# Shaping a nanobody against an ArnR1-like domain

The target is an ArnR1-like winged helix-turn-helix domain-containing protein from Candidatus Bathyarchaeota archaeon, and the sequence used may be just one domain of it.

Target sequence: MERRDHLIIIAEILRIAKKGVKKTHLVYKANLNHALLEKYLEKLEKQGLISRNTESERKIQTTERGRQFVEKFLNLQAVIPF

The site combines helical surfaces, including Leu7, Ile10, Lys43, Gln47, Phe69 and Leu76, with loops near both ends of the chain, around Asp5 and Phe82. The binder is a 126-residue nanobody, numbered sequentially rather than by an antibody scheme.

Starting nanobody: QVQLQESGGGLVQAGGSLRLSCAASERTSNIHIMGWFRQGPGKEREFAAAITWSDGDTYYADSVKGRFTISRDNDKNTVYLQMNSLKPDDTAVYYCAAIEFRWPDDGDPPSLNAYWGQGTQVTVSS

Backbone model:
């Protein structure tokens, strides 16, 4: 049983979705299955880190709060390589 | 908040060995990565080694590869740095660092925090 690191997965989703992305493309780019990705997206949306535009439900976009989280992650990653 | 306690520093002759320890005071499983930085006299603090908590992947600065080994105790929020073949250039204050990641279920946003120990002196005499 493989345990994927939630922090790495979240950071990847948020980085990929900065300019808006279709869910199917996000599945491929983040190397996740659809069910697992949907669990992440539901939680991230509730926490205000992504948005799903209802008029274009095919796109998932990282919010400003989500971008701020990615920025903090990258700043830490530059100091501690992980 | 996480408090880090280093131990194991000291004076050693070139070619010798030391083992550093760092324990996190929190009884929490939210530690994501722990590692070691060092700051030599008149130098900037630099990365030495780190280990991820979930899968045990290790990372080393080029200057210490092959000589230093980082390891962890899965149950104790503790990391160790085994330092072999020490050189005078390894003289530094060694700081333990930890990254804490919390991803709550209650709608509060995730948080990512870094914590630092107070450091332990390692002096390698020629």
């Amino acid at each position: 049983m493989e345990r994927r690191d939630h922090l790495i997965i979240i950071a990847e989703i948020l980085r990929i979705a900065k300019k808006g992305v279709k869910k199917t493309h996000l599945v491929y780019k983040a190397n996740l299955n659809h069910a697992l990705l949907e669990k992440y997206l539901e939680k991230l949306e509730k926490q205000g880190l992504i948005s799903r535009n209802t008029e274009s439900e095919r796109k998932i976009q990282t919010t400003e709060r989500g971008r701020q989280f990615v920025e903090k992650f990258l700043n830490l990653q530059a100091v501690i390589p992980f | 908040q996480v408090q880090l306690q280093e131990s194991g520093g000291g004076l050693v002759q070139a070619g010798g060995s030391l083992r550093l320890s760092c324990a996190a005071s929190e009884r929490t499983s939210n530690i994501h990565i722990m590692g070691w930085f060092r700051q030599g006299p008149g130098k900037e603090r630099e990365f030495a080694a780190a280990i991820t908590w979930s899968d045990g992947d290790t990372y080393y600065a080029d200057s210490v590869k092959g000589r230093f080994t980082i390891s962890r105790d899965n149950d104790k929020n503790t990391v160790y740095l085994q330092m072999n073949s020490l050189k005078p250039d390894d003289t530094a204050v060694y700081y333990c660092a930890a990254i804490e990641f919390r991803w709550p279920d209650d709608g509060d946003p995730p948080s990512l925090n870094a914590y630092w120990g107070q450091g332990t002196q390692v002096t390698v005499s020629s």

Nothing here was measured: all structures and all effects on binding are model predictions. A script picks the substitutions, and each candidate is built on and compared with the incumbent, the best design so far.

## Phe101Gln/Pro110Ile

What happens when the nanobody's CDR3 takes Phe101Gln/Pro110Ile? The pair is expected to reduce affinity greatly, and the starting design stays. Phe101 rests against target His6, Leu7, Ile10 and Phe69, and Pro110 against Gln47, Leu49 and Phe69. The candidate cannot be placed reliably. Polar glutamine may suit that oily patch poorly, or the loop may need proline's rigidity.

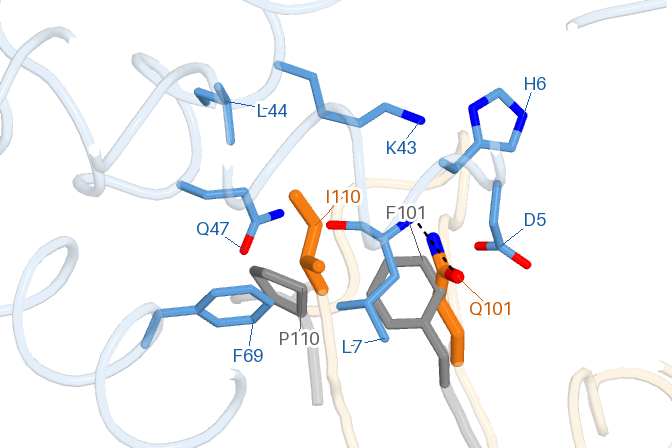
Phe101Gln/Pro110Ile near target Leu7, Gln47 and Phe69, with old side chains gray, new ones orange and target residues blue. Throughout, dashed lines are the polar contacts of just the one model drawn; the description keeps to bonds found in a majority of the models.

## Pro104Gly/Asn113Asp

How does CDR3 respond to Pro104Gly/Asn113Asp? Predicted affinity is about the same, so neither is kept. Asp113 turns a glancing contact with target Lys72 into a salt bridge. Gly104 retains the backbone hydrogen bond to Gln47 but loses the one to Lys43, while binder Trp103 trades His6 and Tyr40 for packing on Gln47. Gains and losses may cancel.

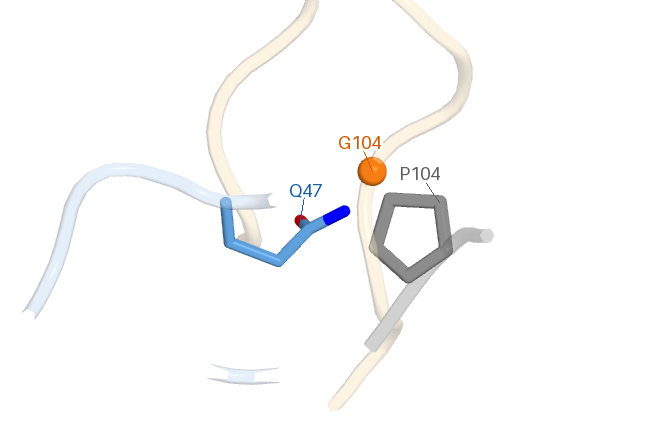
Pro104Gly beside target Gln47, with the old binder overlaid on the new pose.

## His32Ser/Pro104Phe

What about His32Ser/Pro104Phe, in CDR1 and CDR3? A large reduction in affinity is expected, and the pair is dropped. Serine preserves the hydrogen bond to target Asp5 but lacks histidine's packing on Asp5 and Leu7. Phe104 keeps the backbone bond to Gln47, loses that to Lys43, and finds no packing for its ring. Either change could be responsible.

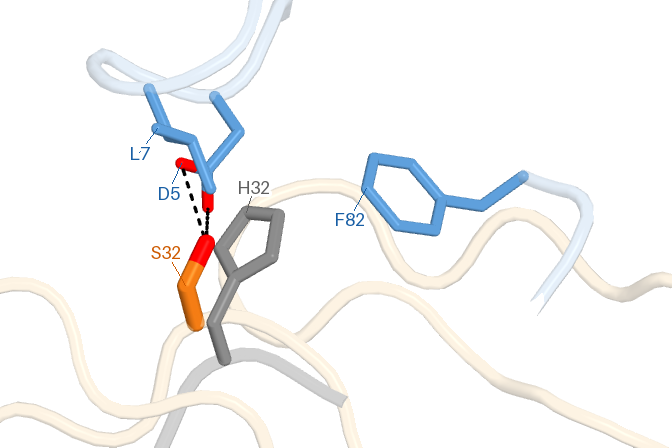
His32Ser with target Asp5, Leu7 and Phe82.

## Pro104Asp/Gly107Tyr

Does Pro104Asp/Gly107Tyr in CDR3 make a difference? Affinity is expected to hold roughly steady, and the incumbent remains. Asp104 gives up proline's backbone bonds and only grazes target Lys43, and Tyr107 finds no lasting partner. Binder Asp105 exchanges its Lys43 salt bridge for a backbone bond to Gln47, suggesting that this stretch has alternative polar arrangements.

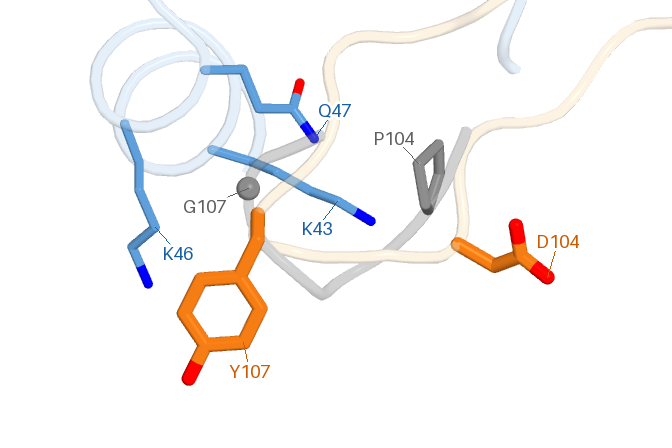
Pro104Asp/Gly107Tyr near target Lys43, Lys46 and Gln47.

## Arg102Lys/Ala114Leu

Where does Arg102Lys/Ala114Leu, also in CDR3, lead? It is expected to enhance affinity and becomes the incumbent. Alanine scarcely reaches target Leu76, whereas the longer leucine packs against it. Neither residue at 102 holds a target contact. Added hydrophobic burial is the likelier explanation, although the substitutions are not tested separately.

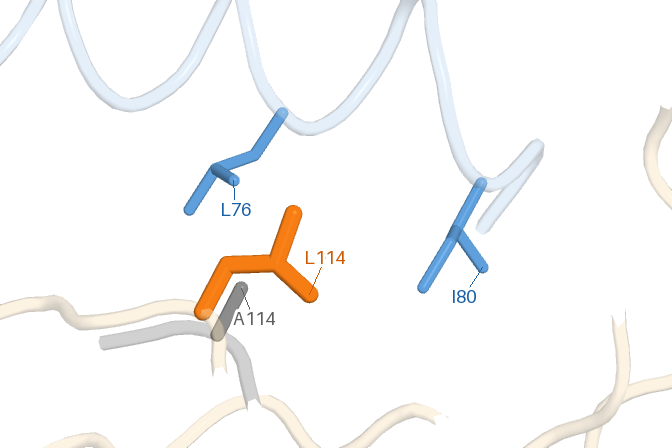
Ala114Leu beside target Leu76 and Ile80.

## Phe101Lys/Gly107Ser

How does CDR3 fare with Phe101Lys/Gly107Ser? The candidate is expected to reduce affinity sharply and is set aside. No dependable pose emerges. Gly107 merely brushes target Lys46 and Gln47, so suspicion falls on position 101, where a charge replaces a ring that covered Leu7, Ile10 and Phe69.

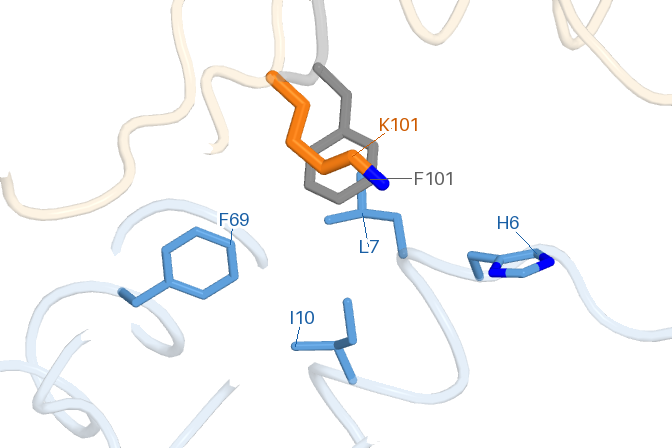
Phe101Lys with target His6, Leu7, Ile10 and Phe69.

## Trp103Arg/Asp106Ser

What follows from Trp103Arg/Asp106Ser in the same loop? Predicted affinity falls steeply, leaving the incumbent in place. Tryptophan lies against target His6, Ile10, Tyr40, Lys43 and Leu44 and hydrogen-bonds to Lys43 and Gln47. Arginine retains only His6, and previously unengaged position 106 just skims Gln47. Losing the broad indole surface probably loosens the loop, since binder Asp108 and Pro110 also shed contacts.

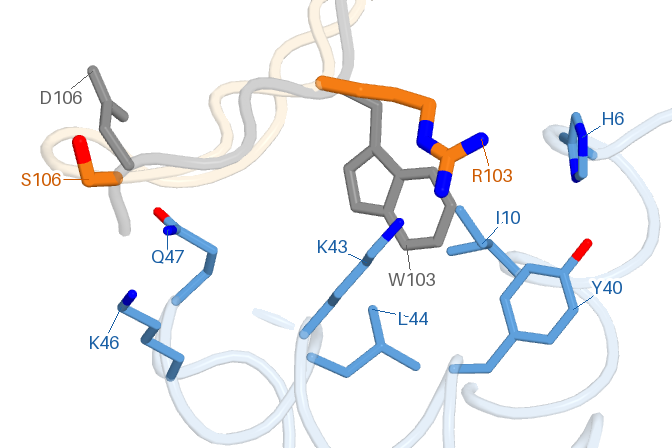
Trp103Arg/Asp106Ser near target His6, Ile10, Tyr40, Lys43, Leu44 and Gln47.

## Tyr59Pro/Asp106Tyr

What does Tyr59Pro/Asp106Tyr do, spanning CDR2 and CDR3? Little change in affinity is expected, and it is not adopted. Position 59 shifts its packing from target Phe82 to Pro81, position 106 stays unengaged, and binder Pro109 settles against Arg65. One small nonpolar contact apparently stands in for another.

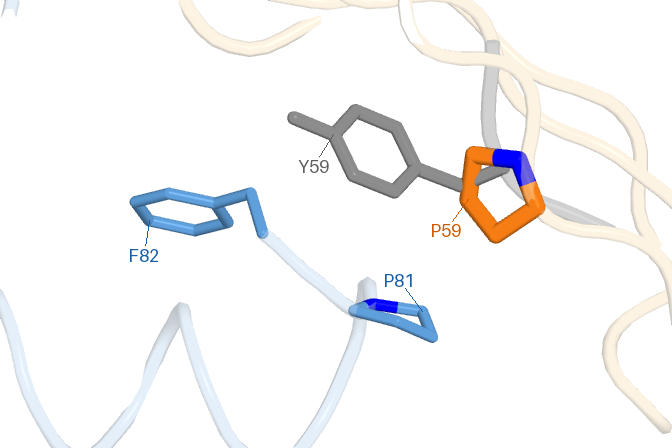
Tyr59Pro beside target Pro81 and Phe82.

## Asp105Glu/Asp108Gly

And Asp105Glu/Asp108Gly, at two acidic CDR3 positions? These are expected to reduce affinity, so both aspartates stay. Glu105 maintains the salt bridge to target Lys43, but Gly108 loses the backbone hydrogen bond to Gln47. Glycine has the same backbone bonding groups, so its extra flexibility may be what lets that bond slip.

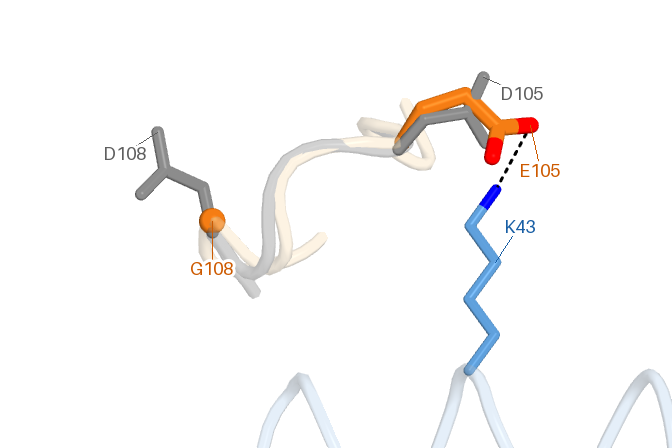
Asp105Glu/Asp108Gly with target Lys43.

## Tyr59Ile/Pro109Asn

How does Tyr59Ile/Pro109Asn, in CDR2 and CDR3, compare? Lower affinity is expected, and the incumbent holds. Ile59 packs on target Pro81 instead of Phe82. Asn109 packs against and hydrogen-bonds to Arg65, which proline hardly touched. The contacts do not explain the decline, though removing proline could make the loop costlier to order.

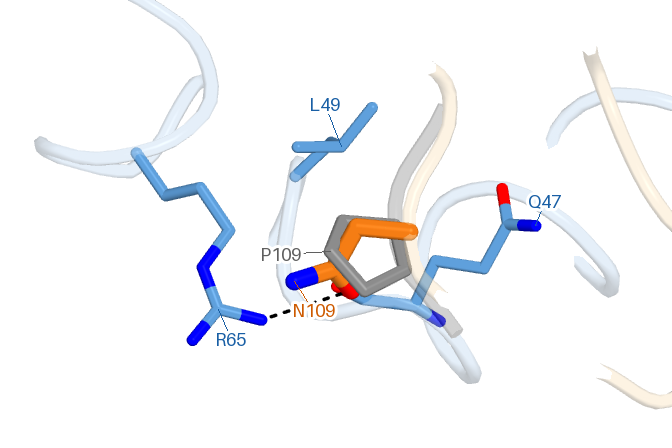
Pro109Asn near target Gln47, Leu49 and Arg65.

## Trp53Leu/Pro104Gly

What comes of Trp53Leu/Pro104Gly, in CDR2 and CDR3? The combination is expected to enhance affinity and is carried forward. Neither residue at 53 steadily touches the target, but neighboring Thr52 and Ser54 now pack on target Asp5, with Ser54 adding a hydrogen bond. Gly104 keeps the backbone bond to Gln47, while contacts with His6 and Tyr40 lapse. Since Pro104Gly appeared earlier in a neutral pair, the smaller residue at 53 may be letting CDR2 approach, though this is not isolated.

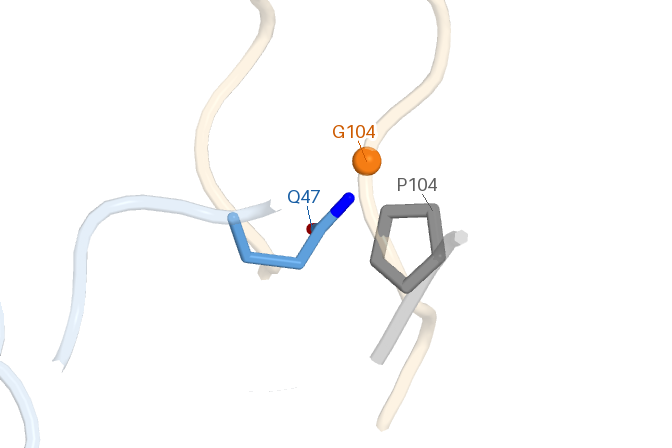
Pro104Gly and target Gln47, with the old binder superimposed on the new pose.

## Asp57Ala/Tyr59Arg

Does Asp57Ala/Tyr59Arg in CDR2 shift the balance? Predicted affinity is essentially level, and neither is retained. Position 57 has no persistent contact before or after. Arg59 packs on target Pro81 as well as Phe82, plausibly through its long hydrocarbon stem, so an aromatic ring seems optional here.

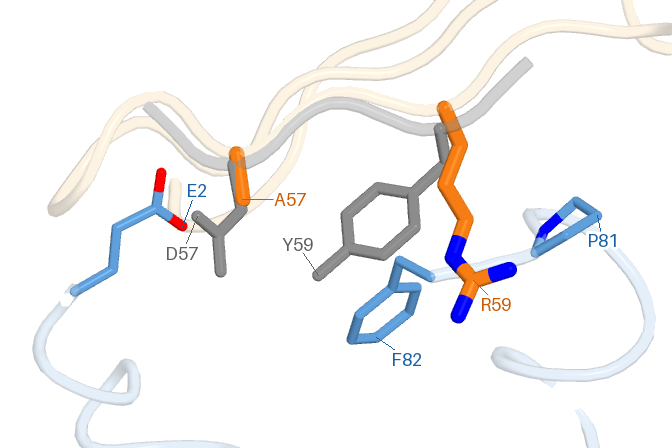
Asp57Ala/Tyr59Arg near target Glu2, Pro81 and Phe82.

## Gly107Tyr/Leu114Lys

What is the effect of Gly107Tyr/Leu114Lys in CDR3? It is expected to reduce affinity substantially and is discarded. Tyr107 gains packing on target Lys46, and Lys114 still lies against Leu76, adding a hydrogen bond to its backbone. However, binder Ile33 and Tyr59 leave Phe82 for other partners, and Ile99 loses Ile80. Gly107Tyr was tolerated in another pair, so a charge beside the target's hydrophobic tail is the likelier disturbance.

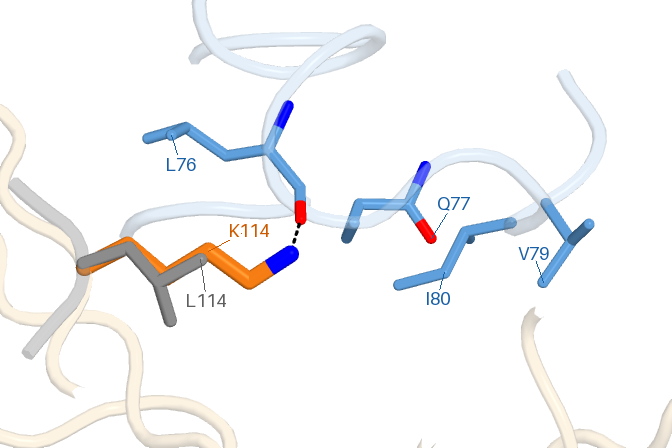
Leu114Lys with target Leu76, Gln77, Val79 and Ile80.

## Asp57Lys/Ile99Trp

How do CDR2 and CDR3 take Asp57Lys/Ile99Trp? A major drop in affinity is predicted, and the incumbent stands. Position 57 remains unengaged. Trp99 keeps target Leu76 and Ile80 but loses Phe82, and binder Leu112 loses its Phe69 packing and its backbone bond to Lys72. Despite some new contacts with Val79 and Ile80, tryptophan seems too bulky for this space.

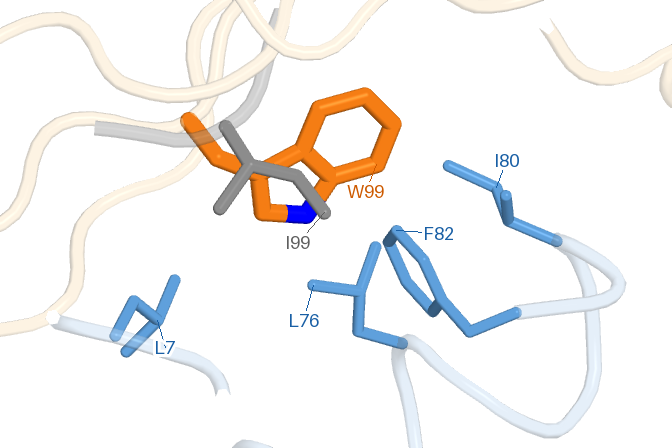
Ile99Trp among target Leu7, Leu76, Ile80 and Phe82.

## Ser54Gly/Phe101Tyr

What about Ser54Gly/Phe101Tyr, across the same loops? Affinity is expected to fall greatly, so both are left behind. Gly54 forfeits serine's hydrogen bond and packing with target Asp5, and binder Thr52 loses Asp5 too. Tyr101 retains Leu7, Ile10 and Phe69. The visible damage is in CDR2, but burying tyrosine's hydroxyl could also be costly.

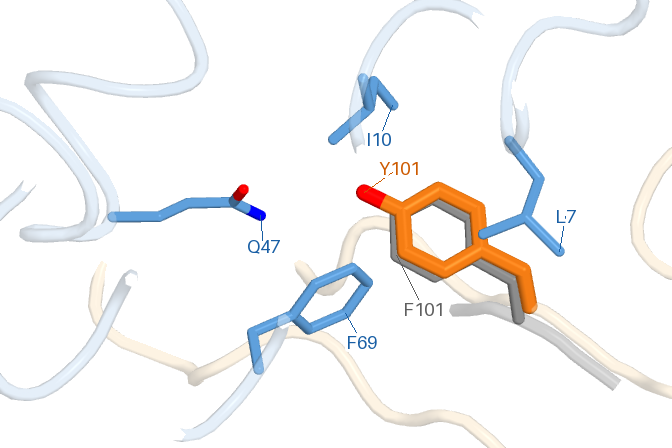
Phe101Tyr with target Leu7, Ile10, Gln47 and Phe69.

## Thr52Ile/Asp55Glu

Where does Thr52Ile/Asp55Glu in CDR2 leave the design? It is expected to enhance affinity and becomes the incumbent. Threonine packed only on target Asp5, while isoleucine also reaches Ile8 and Phe82. Asp55 was on the fringe of the site, but the longer glutamate packs on Arg4 and Asp5 and hydrogen-bonds to the Asp5 backbone. Binder Leu114 also gains Val79 and Ile80. Both substitutions plausibly help by extending reach.

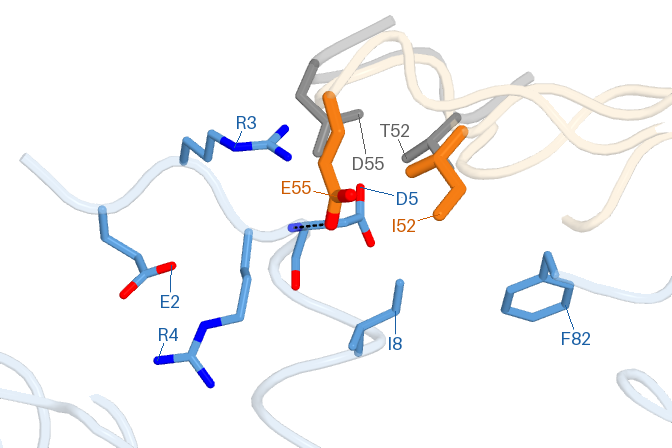
Thr52Ile/Asp55Glu near target Arg3, Arg4, Asp5, Ile8 and Phe82.

## Ile33Trp/Tyr59Asn

What happens with Ile33Trp/Tyr59Asn, in CDR1 and CDR2? Reduced affinity is expected, and the pair is not kept. Both original residues pack on target Phe82, whereas Trp33 moves to Ile80 and Asn59 only grazes Pro81. Binder Ile52 also loses Asp5 and Phe82, suggesting that the nonpolar cradle around the target's last residue has opened.

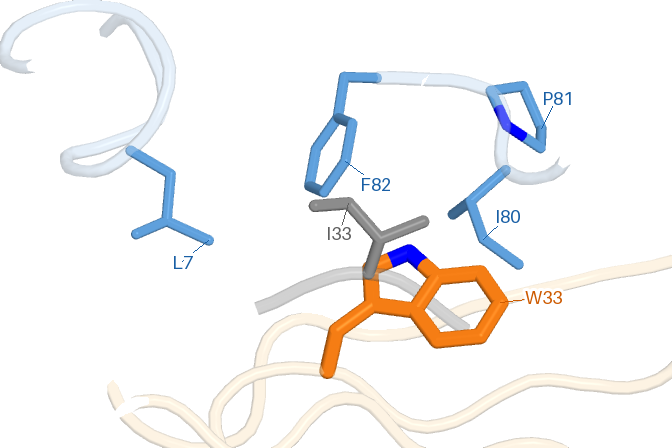
Ile33Trp with target Leu7, Ile80, Pro81 and Phe82.

## Gly104Gln/Leu112Asp

How does Gly104Gln/Leu112Asp in CDR3 fare? It is expected to reduce affinity severely, and the incumbent remains. The model finds no trustworthy placement. Gly104 bonds to target Gln47 through its backbone, while Leu112 nestles among Leu7, Phe69, Lys72, Phe73 and Leu76. Burying a carboxylate in that largely hydrophobic pocket is the probable difficulty.

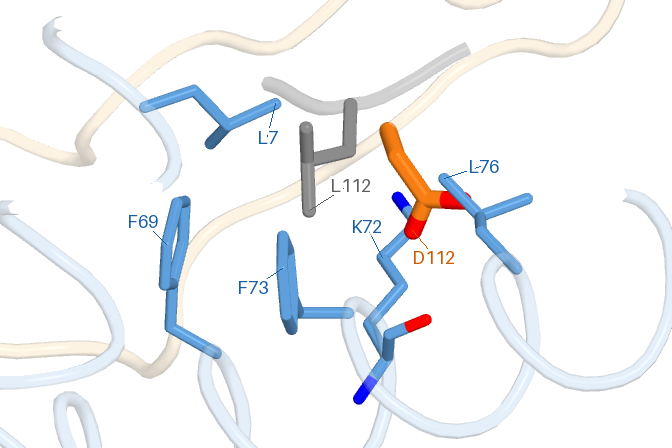
Leu112Asp among target Leu7, Phe69, Lys72, Phe73 and Leu76, with the variant laid onto the earlier design's pose.

## Ser54Leu/Leu112Ser

What results from Ser54Leu/Leu112Ser, in CDR2 and CDR3? Predicted affinity is far lower, and neither is adopted. The pose is again too uncertain to read. Leucine's side chain cannot supply Ser54's hydrogen bond to target Asp5, and serine is probably too small and polar for Leu112's pocket. Their shares cannot be separated.

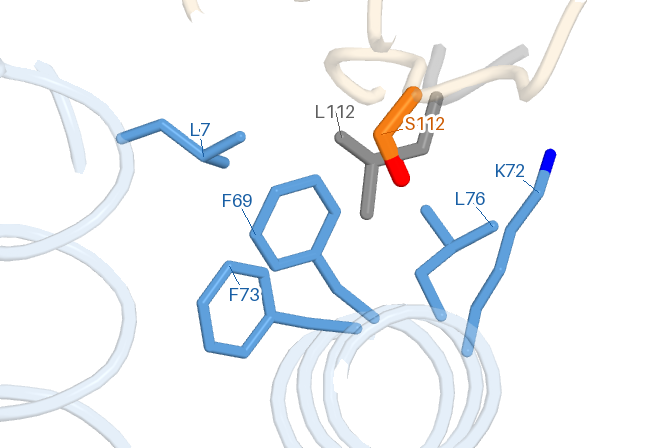
Leu112Ser with target Leu7, Phe69, Lys72, Phe73 and Leu76.

## What the target wants

The best design overall carries Thr52Ile/Trp53Leu/Asp55Glu/Arg102Lys/Pro104Gly/Ala114Leu. It is expected to enhance affinity greatly over the start, and its interface is modelled with confidence.

Final nanobody: QVQLQESGGGLVQAGGSLRLSCAASERTSNIHIMGWFRQGPGKEREFAAAIILSEGDTYYADSVKGRFTISRDNDKNTVYLQMNSLKPDDTAVYYCAAIEFKWGDDGDPPSLNLYWGQGTQVTVSS

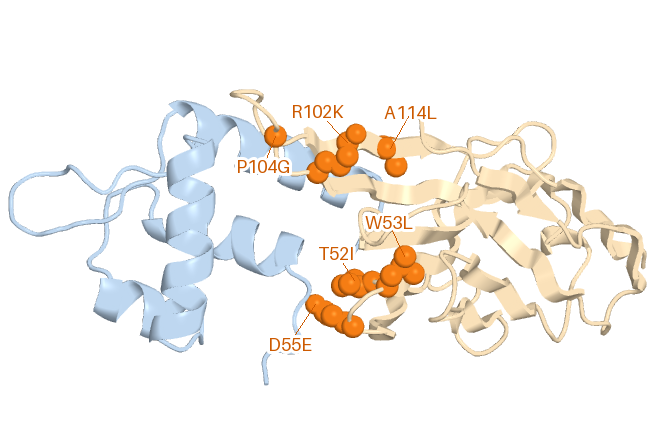
The final complex, with the target pale blue, the binder pale orange and side chains that differ from the start as orange spheres.

Although every inference rests on paired substitutions, the predictions favor a hydrophobic CDR3 core: Phe101 over target Leu7, Ile10 and Phe69, Trp103 against Ile10, Lys43, Leu44 and Gln47, Pro110 by Leu49, and Leu112 in the pocket lined by Phe69, Phe73 and Leu76. Along the target's tail, from Leu76 to Phe82, they favor medium-sized aliphatic side chains at binder positions 33, 52, 99 and 114, supported by framework Phe37, Phe47 and Trp116.

Around target Asp5 they favor hydrogen-bonding partners, namely binder His32, Ser54 and Glu55, and in the final model nearby Asp57 forms a salt bridge with target Arg3. Binder position 104 accepts glycine, which reaches Gln47 through its backbone, and position 59 tolerates tyrosine, proline or arginine.

The predictions disfavor charged or polar replacements at binder positions 101, 103, 112 and 114, tryptophan at 33 or 99, and possibly loosening the loop at 108 to 110. An added salt bridge or hydrogen bond does not by itself promise higher predicted affinity, least of all when the surrounding packing is disturbed.